# Mutating a minibinder against a TrkA family potassium uptake protein

Our target was a TrkA family potassium uptake protein from the Terrabacteria group.

Target sequence: MSQSLYILVVGCGRLGAALANRLSQLGHSVVVVDINEAAFRALSSDFGGFQQVGDAAELSVLRQADIHRADALLAVTGEDTLNLMVAQVARMVFQVSYRYRLADSLWIFVAR

Starting binder: MKDLDNYPYDDSEDGGKGIGAEIKKTKNKELKKLFIKEFKLFNKYMILKKSGKSSEEELQKYENKLFEIYEKLFDLHKKIRKQ

Computed backbone of the complex, before any changes:
């Protein structure tokens, strides 16, 4: 049985949708977050993950996406400052939540 | 800004890029100041946490300060976005 990761994709523009589609096809559990529900139209029809409408600048939105359980987070919103905020919050939430996590590390990717 | 390169907890995962590098690209001065403050405080927190010598109460103080910074970042970002 291959490993299935829990992956949070923040931003569902061109890059976010492409990454989410590929990761879902590989058998990973994917949650995609975007403030604009219409952005999810870029996901393929066979996308097997979850879509969450919300402003990723808000900690509550990230917590609703179960960021504390994520094995990887991709901050690819097209807003450089939002990507950085999400990355800083994600790494801190991981450090606080280690008592509740099974995984040893969180992988963070920030779009350039 | 060049002192950001000397911090051990930069979370550089792809090709040597890290949070410090992204902070340097930030144009808004108020956001940048908060990003730098978080970056320095997070690194101090991680050094203390990994040492194993700090009490849980001391670590909690750092965590509280970091979450205060995130609240300020969220508020400032929303203010800028409305413009």
């Amino acid at each position: 049985m291959s490993q299935s990761l829990y992956i949070l994709v923040v931003g569902c523009g061109r890059l976010g949708a492409a990454l989410a589609n590929r990761l879902s096809q590989l058998g990973h559990s994917v949650v995609v977050v975007d403030i604009n529900e219409a952005a999810f139209r870029a996901l393929s029809s066979d996308f097997g993950g979850f879509q969450q409408v919300g402003d990723a600048a808000e900690l509550s939105v990230l917590r609703q996406a179960d960021i504390h359980r994520a094995d990887a987070l991709l901050a690819v919103t097209g807003e450089d400052t939002l990507n950085l905020m999400v990355a800083q919050v994600a790494r801190m939430v991981f450090q606080v939540s280690y008592r509740y996590r099974l995984a040893d590390s969180l992988w963070i990717f920030v779009a350039r | 800004m060049k002192d950001l390169d000397n911090y051990p907890y930069d979370d550089s995962e792809d090709g040597g890029k890290g949070i410090g590098a992204e902070i340097k690209k930030t144009k808004n001065k108020e956001l940048k100041k908060l990003f730098i403050k978080e970056f320095k405080l997070f690194n101090k927190y991680m050094i203390l946490k990994k040492s194993g010598k700090s009490s849980e109460e001391e670590l909690q103080k750092y965590e509280n300060k970091l979450f205060e910074i995130y609240e300020k970042l969220f508020d400032l970002h929303k203010k800028i976005r409305k413009q």

Every structure and every change in binding described here was computed, and none was measured.

## K17P

Against the target, K17P made for a worse predicted binder than the reference, meaning the best design so far, which was still the starting sequence. The binder's K17 sat in a loop without any lasting contact. With proline there, its backbone hydrogen-bonded to the target's R99, as did that of binder D11, but binder I19 lost the target's A87. Proline restricts the backbone, and that may have cost more than the new bonds returned.

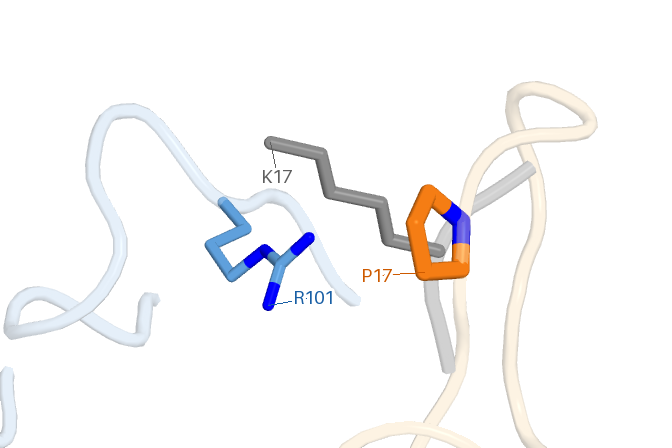
K17P near the target's R101, with the old binder overlaid on the new pose, the old side chain in gray, the new one in orange and the target in blue. These views use one predicted model apiece and draw its polar contacts as dashes; the text follows the consensus of the predictions, so the two can differ.

## I19D

The binder with I19D was predicted to be far weaker than the reference. In the binder's first helix, I19 had nestled against the target's L84, A87, Q88 and R91. The mutant could not be placed reliably on the target, probably because a short, charged side chain is costly to bury where a hydrocarbon had fitted.

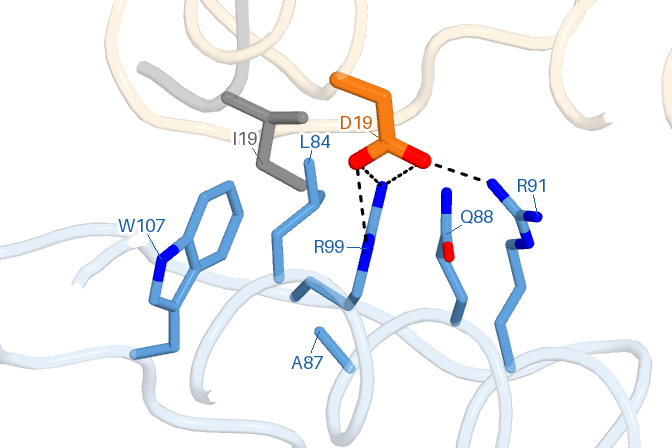
I19D with the target's L84, A87, Q88 and R91.

## D14L

Here D14L lowered predicted binding. Neither aspartate nor leucine held on to the target from this loop position. Elsewhere, the target's L59 traded binder F67 for Y70 and E71, and binder I19 lost the target's A87. Those distant changes offered no clear explanation.

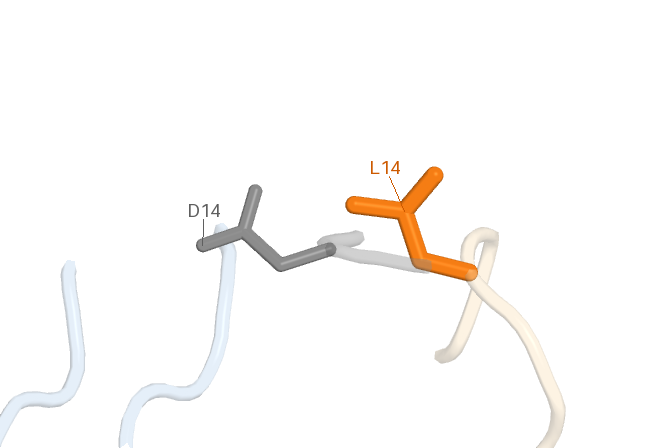
D14L, with the old binder overlaid on the new pose and no target residue close enough to draw.

## D14M/K17E

The computed outcome of D14M/K17E for engagement of the target was a loss. Both loop positions lacked stable contacts before and after, and binder Y45 even gained packing against the target's Q95, so the contacts did not account for the result.

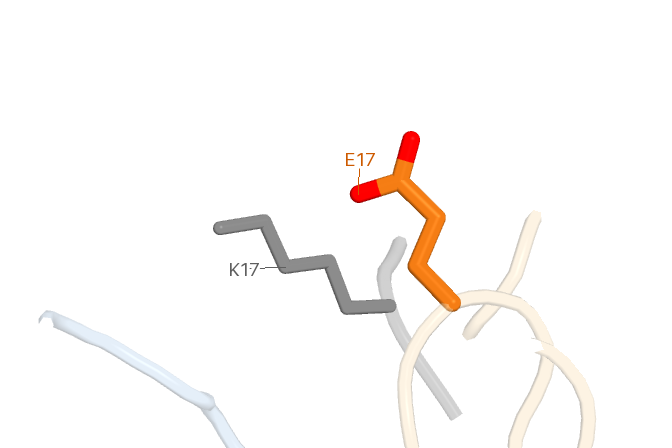
K17E, with the old binder overlaid on the new pose and no target residue within drawing range.

## F35I/R81Y

F35I/R81Y made for a far worse binder in the prediction. F35, in the binder's second helix, had covered the target's T81, L84 and M85, while R81, in its third, formed salt bridges with the target's D55 and E79. No trustworthy complex emerged for the mutant. Losing either the broad ring or the positive charge could have been responsible.

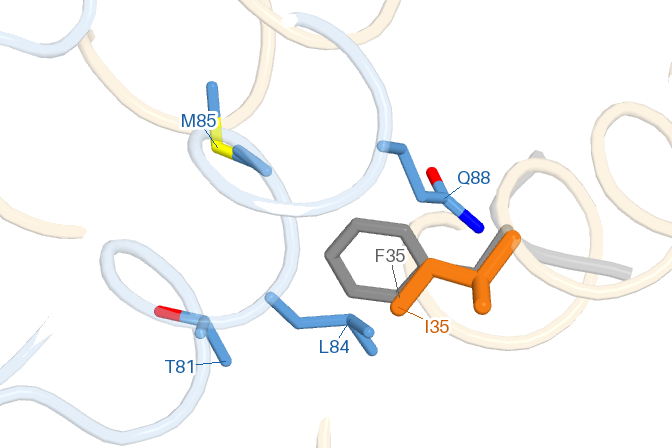
F35I overlaid on the earlier pose, beside the target's T81, L84, M85 and Q88.

## L31N/Y70T

With L31N/Y70T, the binder was modelled as far weaker than the reference. Its L31, in the second helix, had touched the target's T81. Its Y70, in the third, had lain against the target's Q88, V89 and M92 and hydrogen-bonded to the Q88 backbone. The mutant's position on the target was uncertain. Both mutations removed nonpolar surface, a plausible cause, but their effects could not be separated.

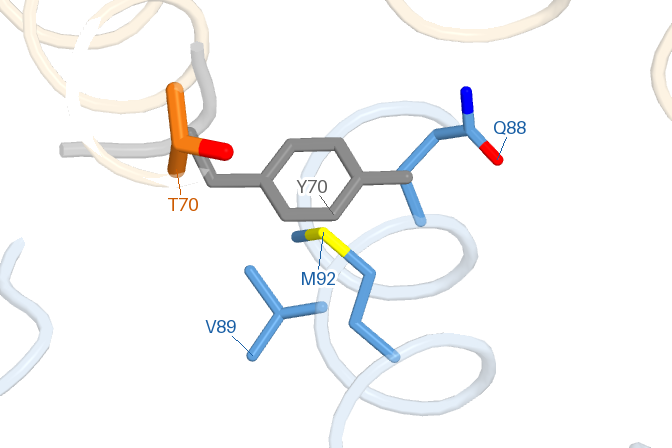
Y70T with the target's Q88, V89 and M92.

## F35T/K78H

Here F35T/K78H sharply lowered predicted binding, leaving no dependable bound arrangement. A small polar threonine replaced the binder's ring over the target's T81, L84 and M85. In the third helix, a mostly neutral histidine replaced the lysine that had paired with the target's E58. Either change may have undermined the interface.

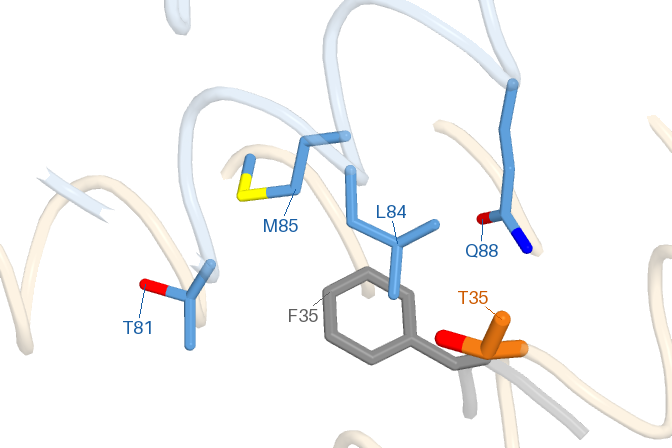
F35T overlaid on the earlier pose, with the target's T81, L84, M85 and Q88.

## D11L/E22K

The predicted outcome of D11L/E22K was an improvement, and this mutant became the reference. The binder's loop residue D11 gave up a salt bridge with the target's R91, and leucine found no steady partner. In the first helix, E22 had rested on the target's L84 and V110, whereas K22 rested on L84 and W107. Binder F74 also lost some packing.

So the contacts alone did not explain the gain. Removing acidic side chains and adding a lysine may have improved the charge balance, but neither mutation was tested alone.

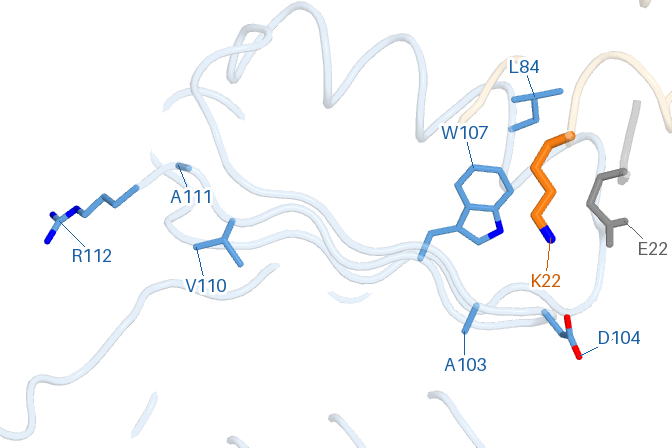
E22K among target residues including L84, W107, V110 and R112.

## Y9F/E56Q

Against the target, Y9F/E56Q left predicted binding essentially unchanged, and it was not carried forward. In the reference, binder Y9 only grazed the target's R91 from a loop, and binder E56, in the third helix, had no regular partner. Neither replacement made a lasting contact, which suggested that the hydroxyl and the charge had contributed little.

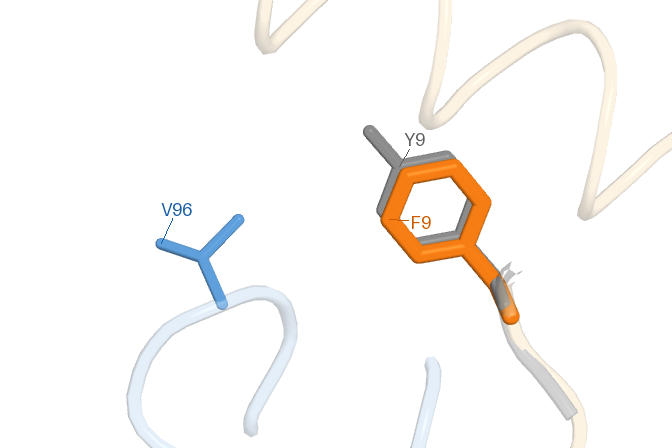
Y9F near the target's V96.

## H77Y

The binder with H77Y was predicted to be stronger than the reference, and replaced it. In the third helix, histidine had hydrogen-bonded to the target's E79 and leaned on M85. Tyrosine dropped that bond but spread across the target's A57, T81, L82 and M85. The larger ring probably filled this mostly nonpolar patch better.

The binder also shifted. Its F74 regained the target's L59 and M85, its D10 gained a backbone hydrogen bond to the target's R91, and its R81 lost the salt bridge with E79.

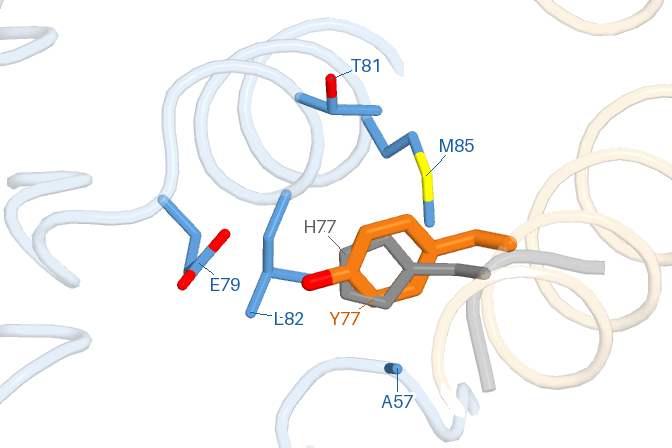
H77Y with the target's A57, E79, T81, L82 and M85.

## F35W/K49E

Here F35W/K49E, both in the second helix, greatly lowered computed binding. Tryptophan kept the packing against the target's T81, L84, M85 and Q88 and added a hydrogen bond to Q88. Binder K49, however, had hydrogen-bonded to the backbone and side chain of the target's Q95, and glutamate merely brushed Q95 and R99. Losing that donor may have hurt, as may crowding by tryptophan, since binder I19 and E38 each lost some packing.

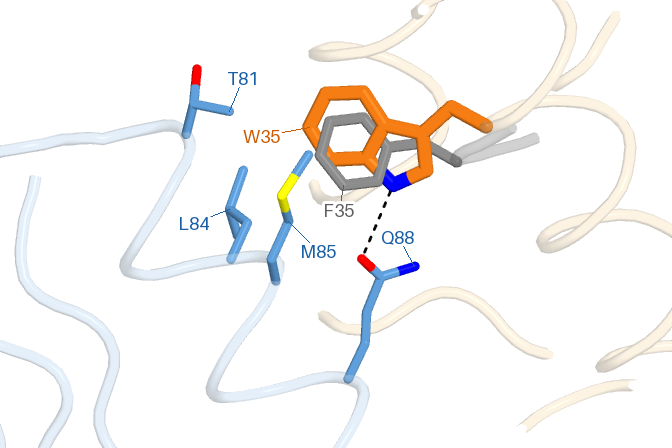
F35W with the target's T81, L84, M85 and Q88.

## E38N/Y70R

The outcome of E38N/Y70R was a large loss in modelled engagement. In the binder's second helix, N38 still hydrogen-bonded to the target's Q88 but lacked glutamate's salt bridge with R91. Binder R70 still touched the target's V89 and M92, but lost the Q88 backbone bond and sat near the target's R63, and the binder shifted. Lost attraction and added repulsion could both have contributed.

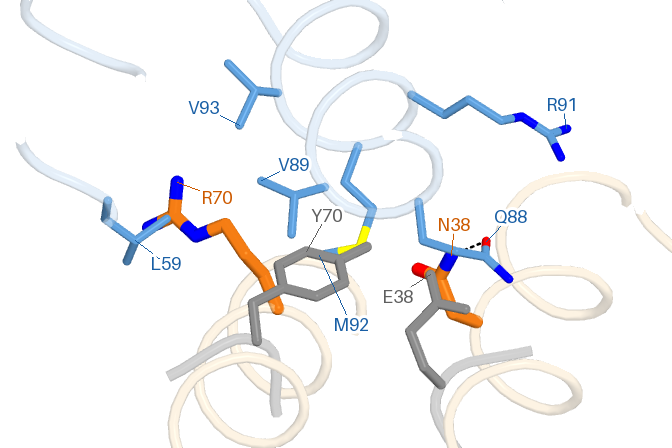
E38N/Y70R among the target's L59, Q88, V89, R91, M92 and V93.

## L66I/L73Y

L66I/L73Y made for a better predicted binder, and both third-helix mutations were carried forward. Binder position 66 packed against the target's M92 with either side chain. L73 had scarcely reached the target's M85 and Q88, whereas tyrosine lay on M85 and hydrogen-bonded to Q88. Binder K22 also gained a salt bridge with the target's D80, and binder Y70 reached the target's L59. Tyrosine's length and hydroxyl offered a tempting explanation, although a contribution from I66 could not be excluded.

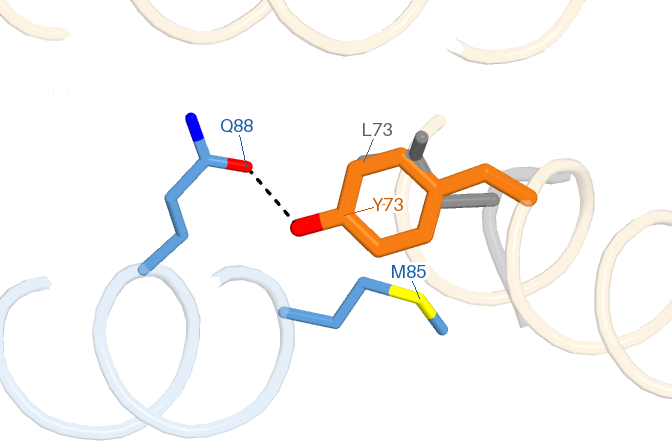
L73Y with the target's M85 and Q88.

## Y70V

With Y70V, the binder was expected to be weaker than the reference. Valine kept contact with the target's L59 but lost Q88, V89 and M92, along with the hydrogen bond to the Q88 backbone. This mutant isolated position 70, and suggested that a nonpolar side chain was not enough without tyrosine's reach and hydroxyl.

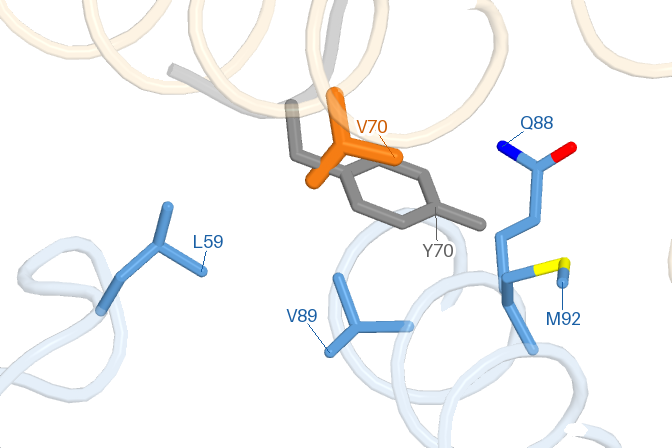
Y70V with the target's L59, Q88, V89 and M92.

## R81M

Here R81M lowered predicted binding. Near the end of the binder's third helix, arginine had formed a salt bridge with the target's D55, while methionine only skimmed E79. Binder K78 picked up a salt bridge with D55, apparently without making up the difference. This acidic patch seemed to favor a positive charge at binder position 81.

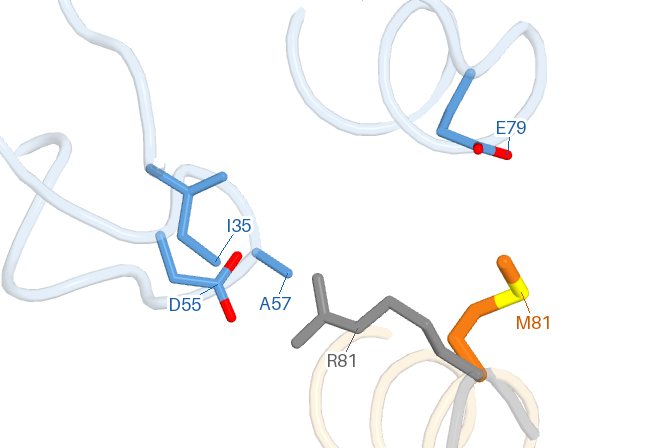
R81M with the target's I35, D55, A57 and E79.

## Y70R/Y77F

The predicted outcome of Y70R/Y77F was a large loss. Binder F77 kept tyrosine's contacts with the target's A57, T81, L82 and M85. Binder R70 retained the target's L59 and V89 but lost Q88 and M92. The contacts pointed toward arginine as a poor match for that largely nonpolar site, though the missing hydroxyl at 77 was never tested alone.

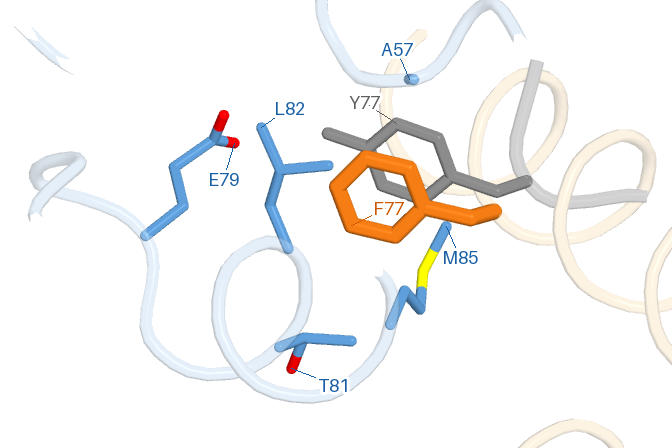
Y77F with the target's A57, E79, T81, L82 and M85.

## D11L/E22K/L66I/L73Y/H77Y

The best design overall carried D11L/E22K/L66I/L73Y/H77Y. It was predicted to bind far better than the start, with a confidently modelled interface.

Final binder: MKDLDNYPYDLSEDGGKGIGAKIKKTKNKELKKLFIKEFKLFNKYMILKKSGKSSEEELQKYENKIFEIYEKYFDLYKKIRKQ

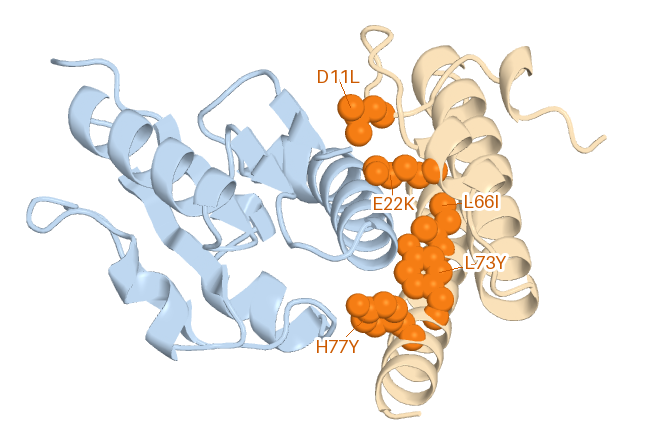
The whole final complex, with the target in pale blue, the binder in pale orange and the mutated side chains as orange spheres.

So what did this target want? The predictions favored broad nonpolar and aromatic coverage of its helix from T81 to M92, supplied by binder I19, F35, F42, Y70, Y73, F74 and Y77. Tyrosine suited 70 and 73, where it could both pack and hydrogen-bond to the target's Q88, and 77, where it covered more than histidine.

Around that core, the favored designs kept complementary polar partners: binder E38 for target R91, binder K49 for target Q95, and binder K22, K78 and R81 for target D80, E58 and D55, respectively.

The predictions argued against aspartate at binder position 19, a small side chain or arginine at 70, and removing the charge at 81. Every replacement of F35 fared badly too, though always alongside another mutation. Even loop positions 14 and 17, which began without steady contacts, were predicted to do better left alone.